# Side-chain swaps in a minibinder against a Pasteurellaceae tail protein

The starting design is a helical minibinder of 63 residues that sits with its first two helices against a tail protein from Pasteurellaceae, or possibly one domain of it.

Target: MANLMLYQQLLVFLQQKLPARYRKNLLAWMESGTLIDQGKNVTAEGIEIAHIRYKATFLFNELPFNQINVAEIMANIQLWLNENDELRYQLDFADTDFDVDIYDDDTADLTFIVEFQEPITATATKKPAKDTLMIDGISYRINPIEIYIAEEVEVIDD

Starting design: MTSEEVIRRLGGMVAQGSSVDQLWRWARRQAEKGEPDIWRIVRIIARHPPDDADPREVFRELQ

The two are predicted to dock like this:
Amino acid sequence: MANLMLYQQLLVFLQQKLPARYRKNLLAWMESGTLIDQGKNVTAEGIEIAHIRYKATFLFNELPFNQINVAEIMANIQLWLNENDELRYQLDFADTDFDVDIYDDDTADLTFIVEFQEPITATATKKPAKDTLMIDGISYRINPIEIYIAEEVEVIDD
Amino acid sequence: MTSEEVIRRLGGMVAQGSSVDQLWRWARRQAEKGEPDIWRIVRIIARHPPDDADPREVFRELQ
């Protein structure tokens, strides 16, 4: 029922581009954001309550840049955003900032700050419970948002 | 980077399973190029044994 947030989807995609031994070097989390009042937008399966506009940090911690092509990481991030985040074009988001910290001759920290916007949604339910909301006579359960990603949860192979 | 931003990033790293040694190495690199107050953060982390300390307890001390 709950779908991955966009930053989680990008994390999964980027992990698939890394050799398995380096997937744990890639970390991602939500840092800052703003709730945006969009009004109530009823959908076929529920309701959109608001949008959240947020920045997610993608940290390639101690990445072996002589073994991993950093240019490919940069290209894959931009290509994924272009193909998978339609709202980005409509909102005219700023370009993605990145930072590189060389640790030694072979390793660096590579950081990307990616801005996203997506709806906070709730799913209609027939049975009210203490975790449901009543909106215009219909009970809803808020779909969860994960601020941090558990390691290897939802890993999708190809 | 500001001290506040460093603490936020350390929180994310802890949540993602980073060890105390990883926190120390990362924070030190930020201190070398950032605000002088970041060295306070590095020193707090350095008080903890890297092999046995719980990263979550270390992070709480930074709050």
């Amino acid at each position: 029922m709950a779908n991955l947030m966009l930053y989680q989807q990008l994390l999964v995609f980027l992990q698939q581009k890394l050799p398995a031994r380096y997937r744990k070097n890639l970390l991602a989390w939500m840092e800052s954001g703003t709730l945006i009042d969009q009004g109530k937008n009823v959908t076929a399966e529920g309701i959109e309550i608001a949008h959240i506009r947020y920045k997610a940090t993608f940290l390639f911690n101690e990445l072996p840049f002589n073994q991993i092509n950093v240019a490919e990481i940069m290209a894959n991030i931009q290509l994924w955003l272009n193909e998978n985040d339609e709202l980005r074009y409509q909102l005219d988001f700023a370009d993605t900032d990145f930072d590189v910290d060389i640790y030694d001759d072979d390793t660096a920290d590579l950081t990307f700050i990616v801005e996203f916007q997506e709806p906070i949604t709730a799913t209609a339910t027939k049975k009210p419970a203490k975790d449901t909301l009543m909106i215009d006579g219909i009970s809803y359960r808020i779909n969860p948002i994960e601020i941090y990603i558990a390691e290897e949860v939802e890993v999708i192979d190809d | 980077m500001t001290s506040e931003e460093v603490i936020r990033r350390l929180g994310g790293m802890v949540a993602q399973g980073s060890s105390v040694d990883q926190l120390w190495r990362w924070a030190r690199r930020q201190a070398e190029k950032g605000e002088p107050d970041i060295w306070r953060i590095v020193r707090i982390i350095a008080r903890h044994p890297p092999d046995d300390a719980d990263p979550r307890e270390v992070f709480r001390e930074l709050q």

Helix 1 lies over a largely hydrophobic patch that includes target L27, W29 and L59. Helix 2 presents basic side chains to the target's acidic E62, D99, D101 and D109. All structures, and the effect of every sequence change, are computed predictions rather than measurements. Each variant carries swaps in the binder and is compared with its parent, the best design up to that point.

## 1. R9W and A15S

In helix 1, binder R9 lies against target W29, E31 and T57 and forms a salt bridge with E31, while binder A15 rests on target Y148. The variant comes out far ahead in the prediction and becomes the parent.

Binder W9 gives up the salt bridge and contacts target W29, T57 and T111, while S15 stays on target Y148. The broad indole plausibly covers this surface better than a flexible arginine, although the two swaps share the credit.

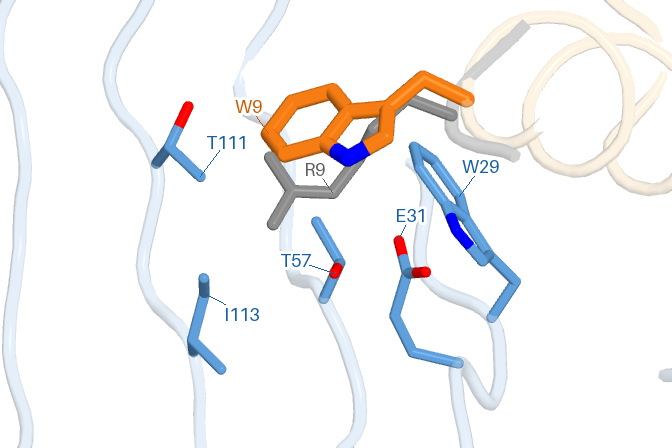
R9W near target W29, E31, T57 and T111, with the old side chain gray, the new one orange and target residues blue. Each close-up shows one of several predicted models, with close polar atoms joined by dashes; the description keeps to bonds found in a majority of the models.

## 2. Q22L and R29M

Both swaps fall in helix 2, where Q22 grazes target K24 and N61. Binder R29 forms a salt bridge with target D101, hydrogen-bonds to the I102 backbone and lies along Y103. The result is a large predicted loss.

The variant cannot be placed reliably. Methionine keeps a long, flexible chain but lacks arginine's charge and hydrogen-bond donors, which may matter here.

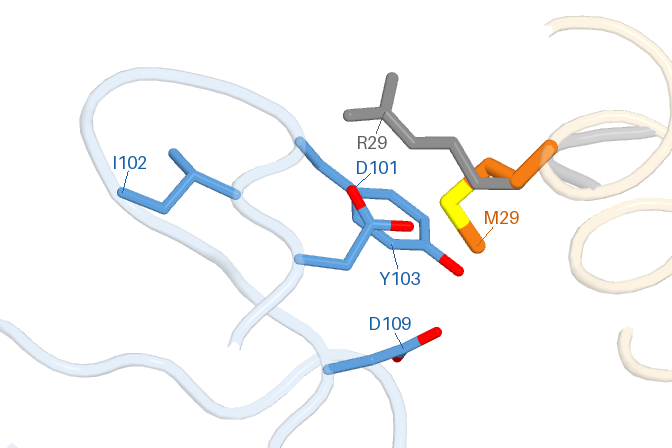
R29M, overlaid on the parent's pose, beside target D101, I102, Y103 and D109.

## 3. G12D

Binder G12, in helix 1, makes only slight contact with target W29. This swap is expected to reduce affinity sharply.

The aspartate touches and hydrogen-bonds to target W29, but it also brings a negative charge close to target E31. Repulsion, perhaps with crowding where there was no side chain, probably outweighs the added bond.

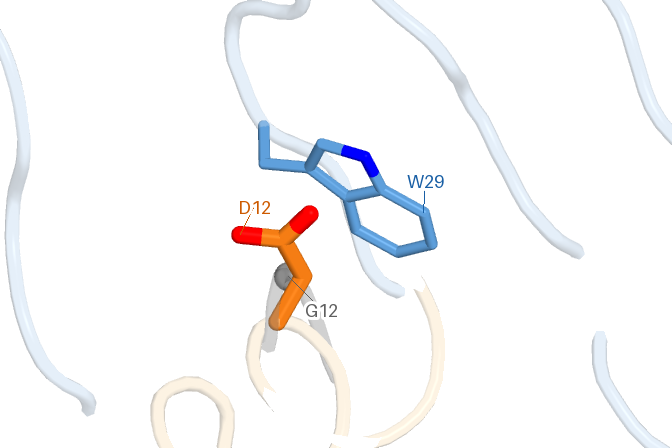
G12D beside target W29.

## 4. Q30L

Binder Q30 sits in helix 2, just within reach of target D101 and D109. The variant comes out behind in the prediction.

Leucine finds no lasting contact with the target. A polar amide seems better suited to this acidic edge, even when it touches only lightly.

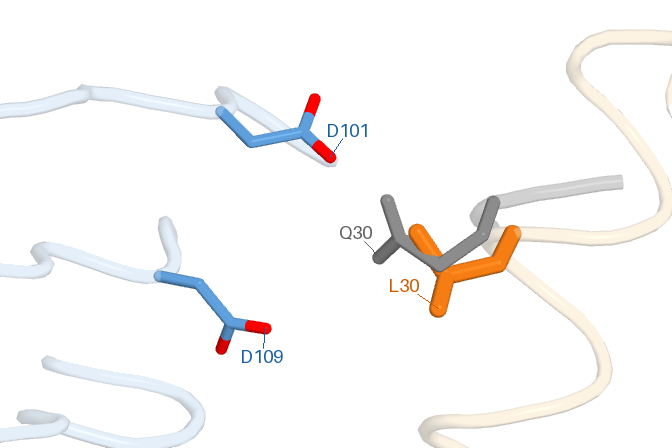
Q30L near target D101 and D109.

## 5. W26V and R29I

Binder W26, in helix 2, brushes target L59, N61, Y103 and D109, while R29 holds target D101, I102 and Y103. The predicted effect is strongly negative.

No dependable binding arrangement emerges. Beyond removing the arginine's polar bonds, the swaps introduce β-branched residues, which tend to weaken helices.

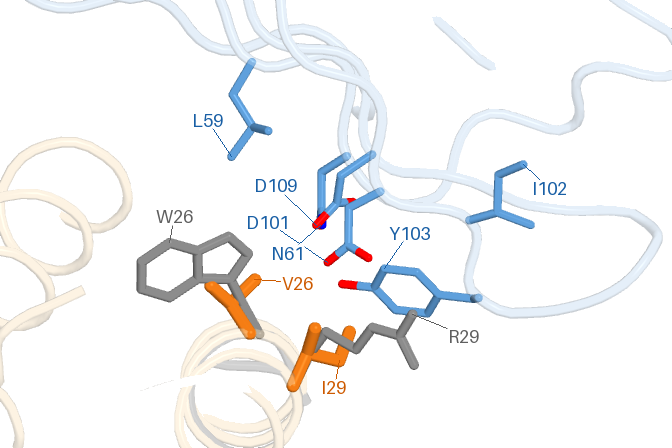
W26V and R29I, overlaid on the parent's pose, near target L59, N61, D101 and Y103.

## 6. Q16S and Q22R

Binder Q16, in helix 1, contacts target L27 and A28 and hydrogen-bonds to the A28 backbone. Binder Q22 only skims target K24 and N61. Together the swaps give a predicted gain, and both are carried forward.

The shorter S16 preserves the backbone bond and the contact with target L27. Binder R22 lies against target N25, hydrogen-bonds to it and forms a salt bridge with E62. Its reach and charge may help, but neither swap is tested alone.

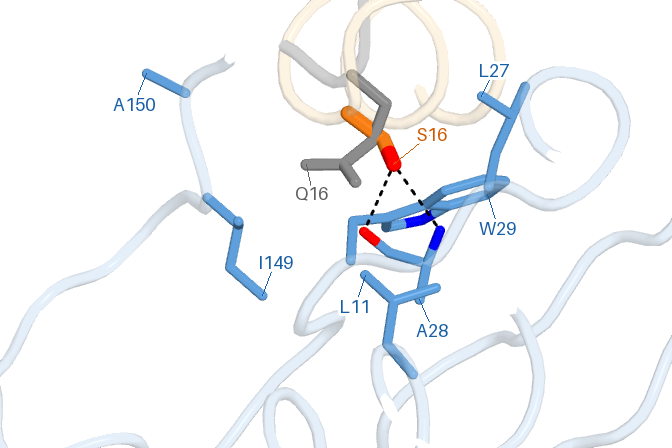
Q16S beside target L27, A28 and W29.

## 7. S15A and S16Q

Both helix 1 positions return to their starting residues. In the parent, S15 rests on target Y148, and S16 engages target L27 and the A28 backbone. This variant falls far behind in the prediction.

Binder A15 leaves target Y148 and only grazes I149, A150 and V153. Binder Q16 retains the backbone bond, but R22 loses its salt bridge to target E62. The serines may seat the binder better, though these modest changes do not fully explain so large a drop.

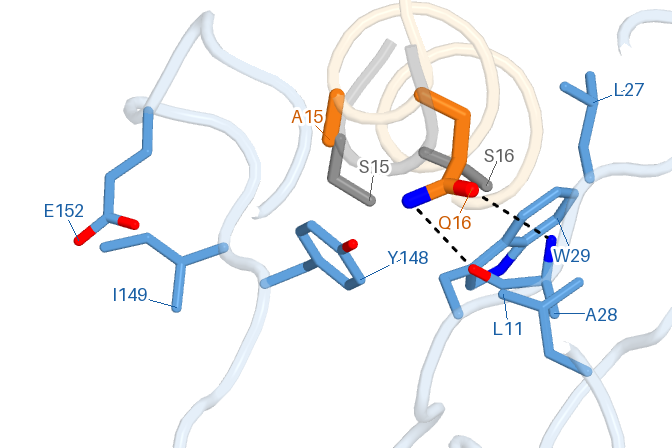
S15A and S16Q near target L27, A28, Y148 and I149.

## 8. S15G and R29Y

These swaps replace the serine on target Y148 and the arginine paired with target D101. A large loss is predicted.

The binder's position becomes uncertain. Glycine may loosen helix 1, and tyrosine, although it could stack on target Y103, cannot form a salt bridge.

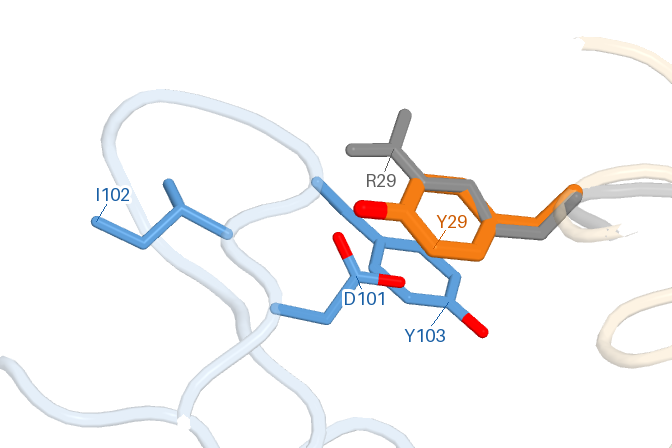
R29Y, overlaid on the parent's pose, beside target D101, I102 and Y103.

## 9. S18L and R22Y

Binder S18, in the loop between the first two helices, touches target L27, while R22 engages target N25 and E62. The pair is expected to reduce affinity greatly.

The prediction settles on no convincing complex. Leucine may be too bulky for the loop site, and tyrosine removes a charge that complements target E62.

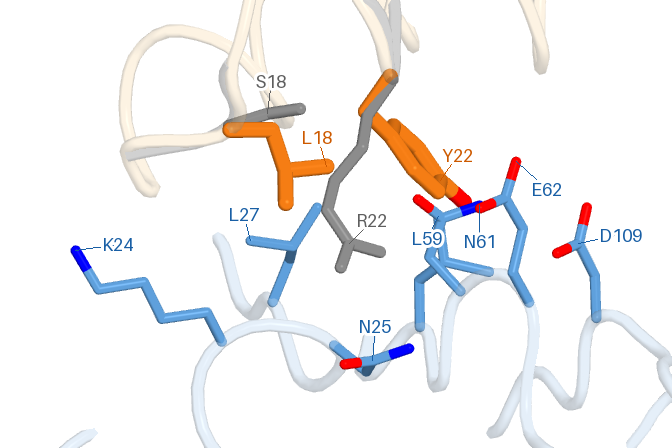
S18L and R22Y, overlaid on the parent's pose, near target N25, L27, N61 and E62.

## 10. S15T and R29G

Threonine adds a methyl group to the serine on target Y148, and glycine removes the side chain that spans target D101, I102 and Y103. The predicted effect is again strongly negative.

There is no trustworthy structure to inspect. Losing the arginine and making helix 2 more flexible could be enough, so little is learned about threonine.

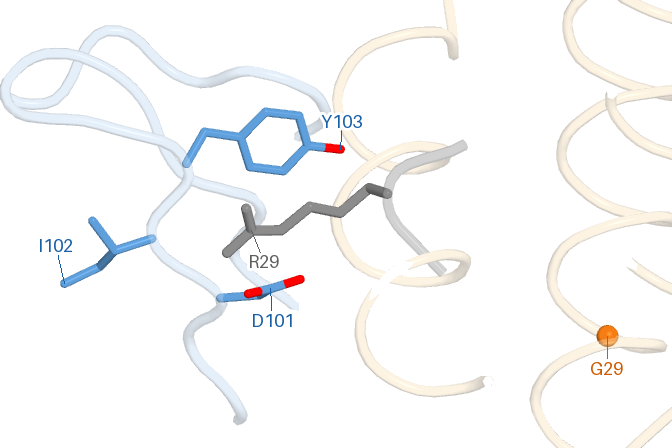
R29G, overlaid on the parent's pose, beside target D101, I102 and Y103.

## 11. S16R and R29N

Binder S16 bonds to the backbone of target A28, and R29 to that of target I102. The variant comes out well behind in the prediction.

Its placement is unresolved. Net charge is unchanged, which suggests that the location of the charge matters. Asparagine is short and neutral, and arginine may crowd position 16.

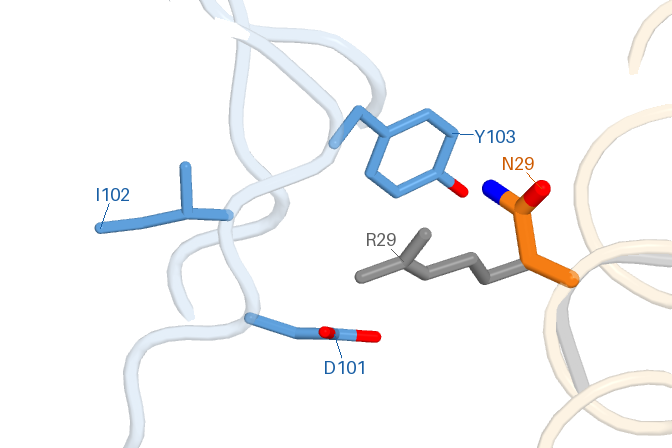
R29N, overlaid on the parent's pose, beside target D101, I102 and Y103.

## 12. S16D and R25E

Acidic residues replace S16, beside target L27 and A28, and helix 2's R25, which forms a salt bridge with target E62. The outcome is a heavy predicted loss.

No reliable pose is found. Binder E25 would probably repel its former partner, while D16 would put a charge against a hydrophobic patch.

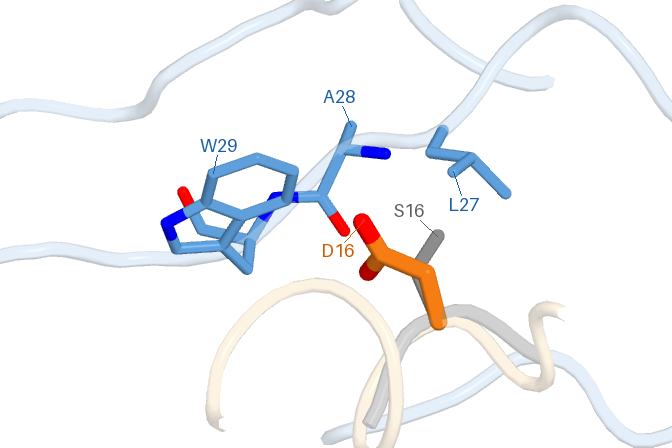
S16D, overlaid on the parent's pose, beside target L27, A28 and W29.

## 13. M13Q and R29T

Binder M13, in helix 1, nestles among target L27, W29 and L59, while R29 pairs with target D101. Affinity is expected to drop steeply.

The binder has no well-defined position. Glutamine is more polar than the hydrophobic patch is likely to suit, and threonine lacks arginine's reach and charge, so both helices may lose their hold.

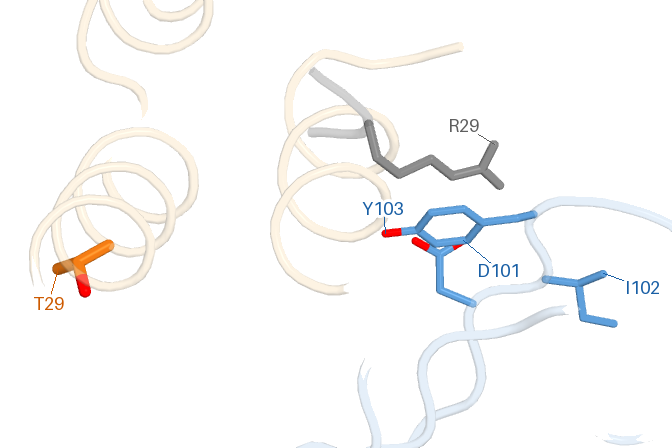
R29T, overlaid on the parent's pose, beside target D101, I102 and Y103.

## 14. G12A and W26F

Binder G12 lightly touches target W29, and binder W26 skims target L59, N61, Y103 and D109. Conservative as the swaps are, the variant lands far behind in the prediction.

Binder A12 presses on target W29, while F26 grazes only target Y103 and D109. Binder M13 loses target W29, and S16 loses its backbone bond. As with G12D, a side chain at position 12 may obstruct close approach, although the smaller ring at 26 could also contribute.

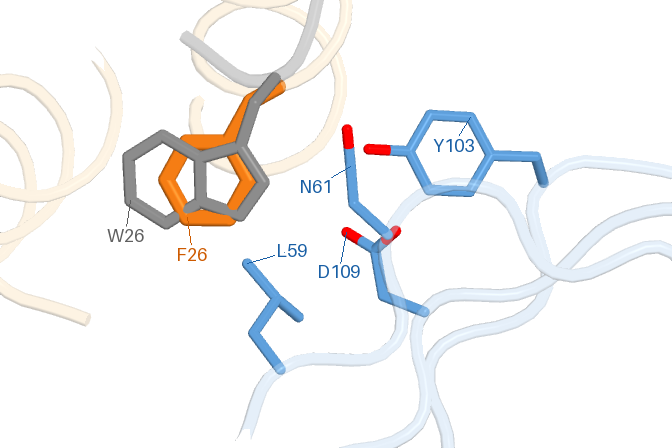
W26F near target L59, N61, Y103 and D109.

## 15. S18A

The loop residue S18 lies against target L27. Removing its hydroxyl is expected to enhance affinity, and this variant becomes the parent.

Binder A18 keeps that contact, and a small nonpolar group plausibly suits the leucine better. The gain comes even though binder R22 loses its salt bridge to target E62, so that bridge appears dispensable.

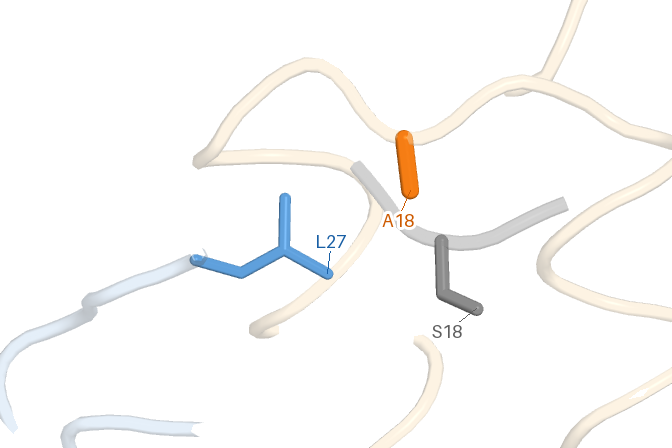
S18A beside target L27.

## 16. A18E and E57R

Binder A18 touches target L27, whereas E57, in helix 4, has no persistent target contact. The swaps produce a large predicted loss.

The complex is too uncertain to interpret in detail. A carboxylate against the leucine is the likelier cause, though E57R could affect the binder's own fold.

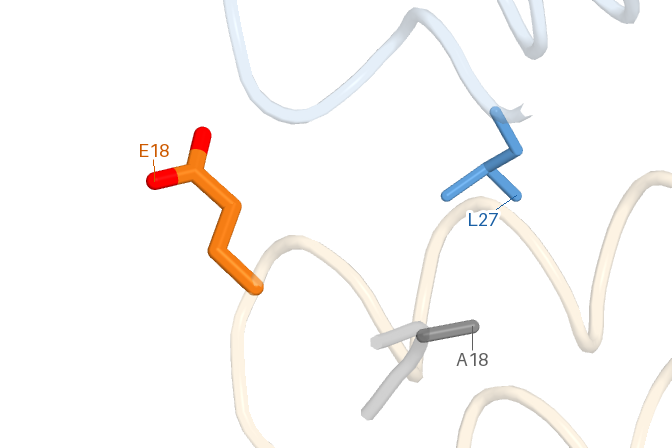
A18E, overlaid on the parent's pose, beside target L27.

## 17. R22E and R56G

Binder R22 now lies against target N25 and N61, hydrogen-bonding to the latter, and R56 in helix 4 contacts target E151 and E152. The predicted effect is negative.

The binder shifts, with E22 only brushing target K24 and N61 and G56 making no steady contact. Binder A18 leaves target L27, and R29 trades target D101 and I102 for N61 and E62. Removing positive charge near these acidic surfaces probably contributes to the slip.

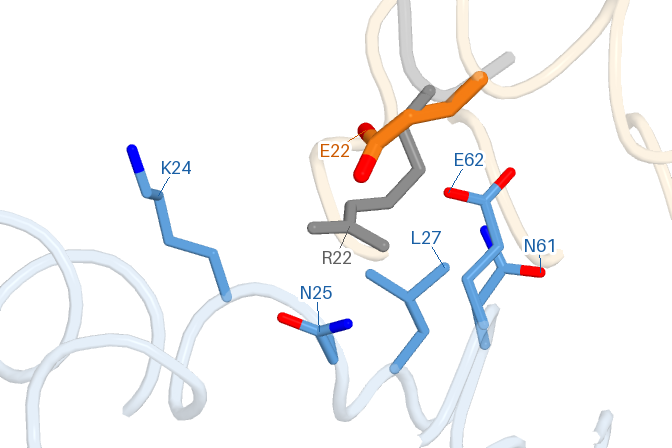
R22E near target K24, N25, N61 and E62.

## 18. R22L and R29F

Hydrophobic residues replace the arginines that engage target N25 and N61 on one side and D101, I102 and Y103 on the other. The variant comes out far behind in the prediction.

It adopts a different pose, with L22 against target W29, E31 and I149 and F29 just reaching target E151. The arginines' polar bonds apparently help to set the binder's orientation.

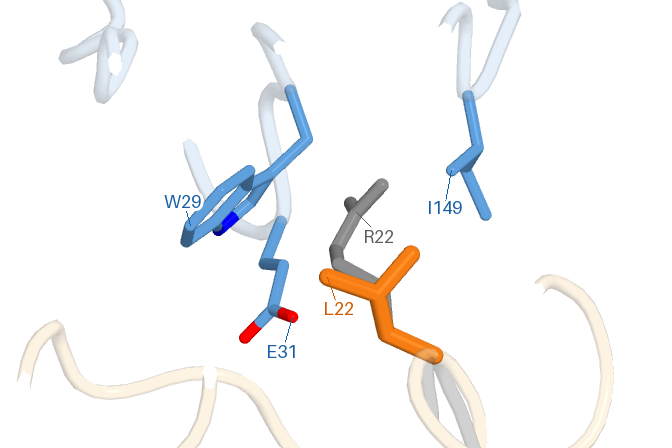
R22L near target W29, E31 and I149, with the parent overlaid on the variant's pose.

## What the target asks of a binder

The best design is variant 15, which carries R9W, A15S, Q16S, S18A and Q22R. It is far ahead of the start in the prediction, and its interface is modelled with confidence.

Final design: MTSEEVIRWLGGMVSSGASVDRLWRWARRQAEKGEPDIWRIVRIIARHPPDDADPREVFRELQ

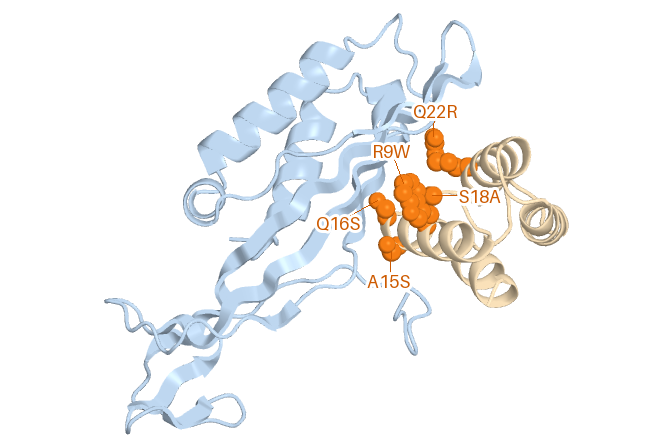
The final complex, with the target pale blue, the binder pale orange and side chains that differ from the start as orange spheres.

Around target L27 and W29, the predictions favor large hydrophobic side chains at binder positions 9 and 13, with small residues alongside: glycine at 12, serines at 15 and 16, and alanine at 18. Binder S16 adds a hydrogen bond to the target backbone.

On helix 2, they favor arginines at 22, facing target N25 and N61, at 25, facing E62, and at 29, facing D101, I102 and Y103. Every variant lacking R29 suffers a large predicted loss, though each also carries a second swap. Binder K33 adds a salt bridge to target D101, while R8 pairs with target E31 and R56 meets target E151 and E152.

The predictions argue against acidic residues near the target's carboxylates, added bulk at binder positions 12 and 18, and hydrophobic replacements for the polar side chains of helix 2. They also favor keeping the lightly touching Q30 and, less certainly, W26.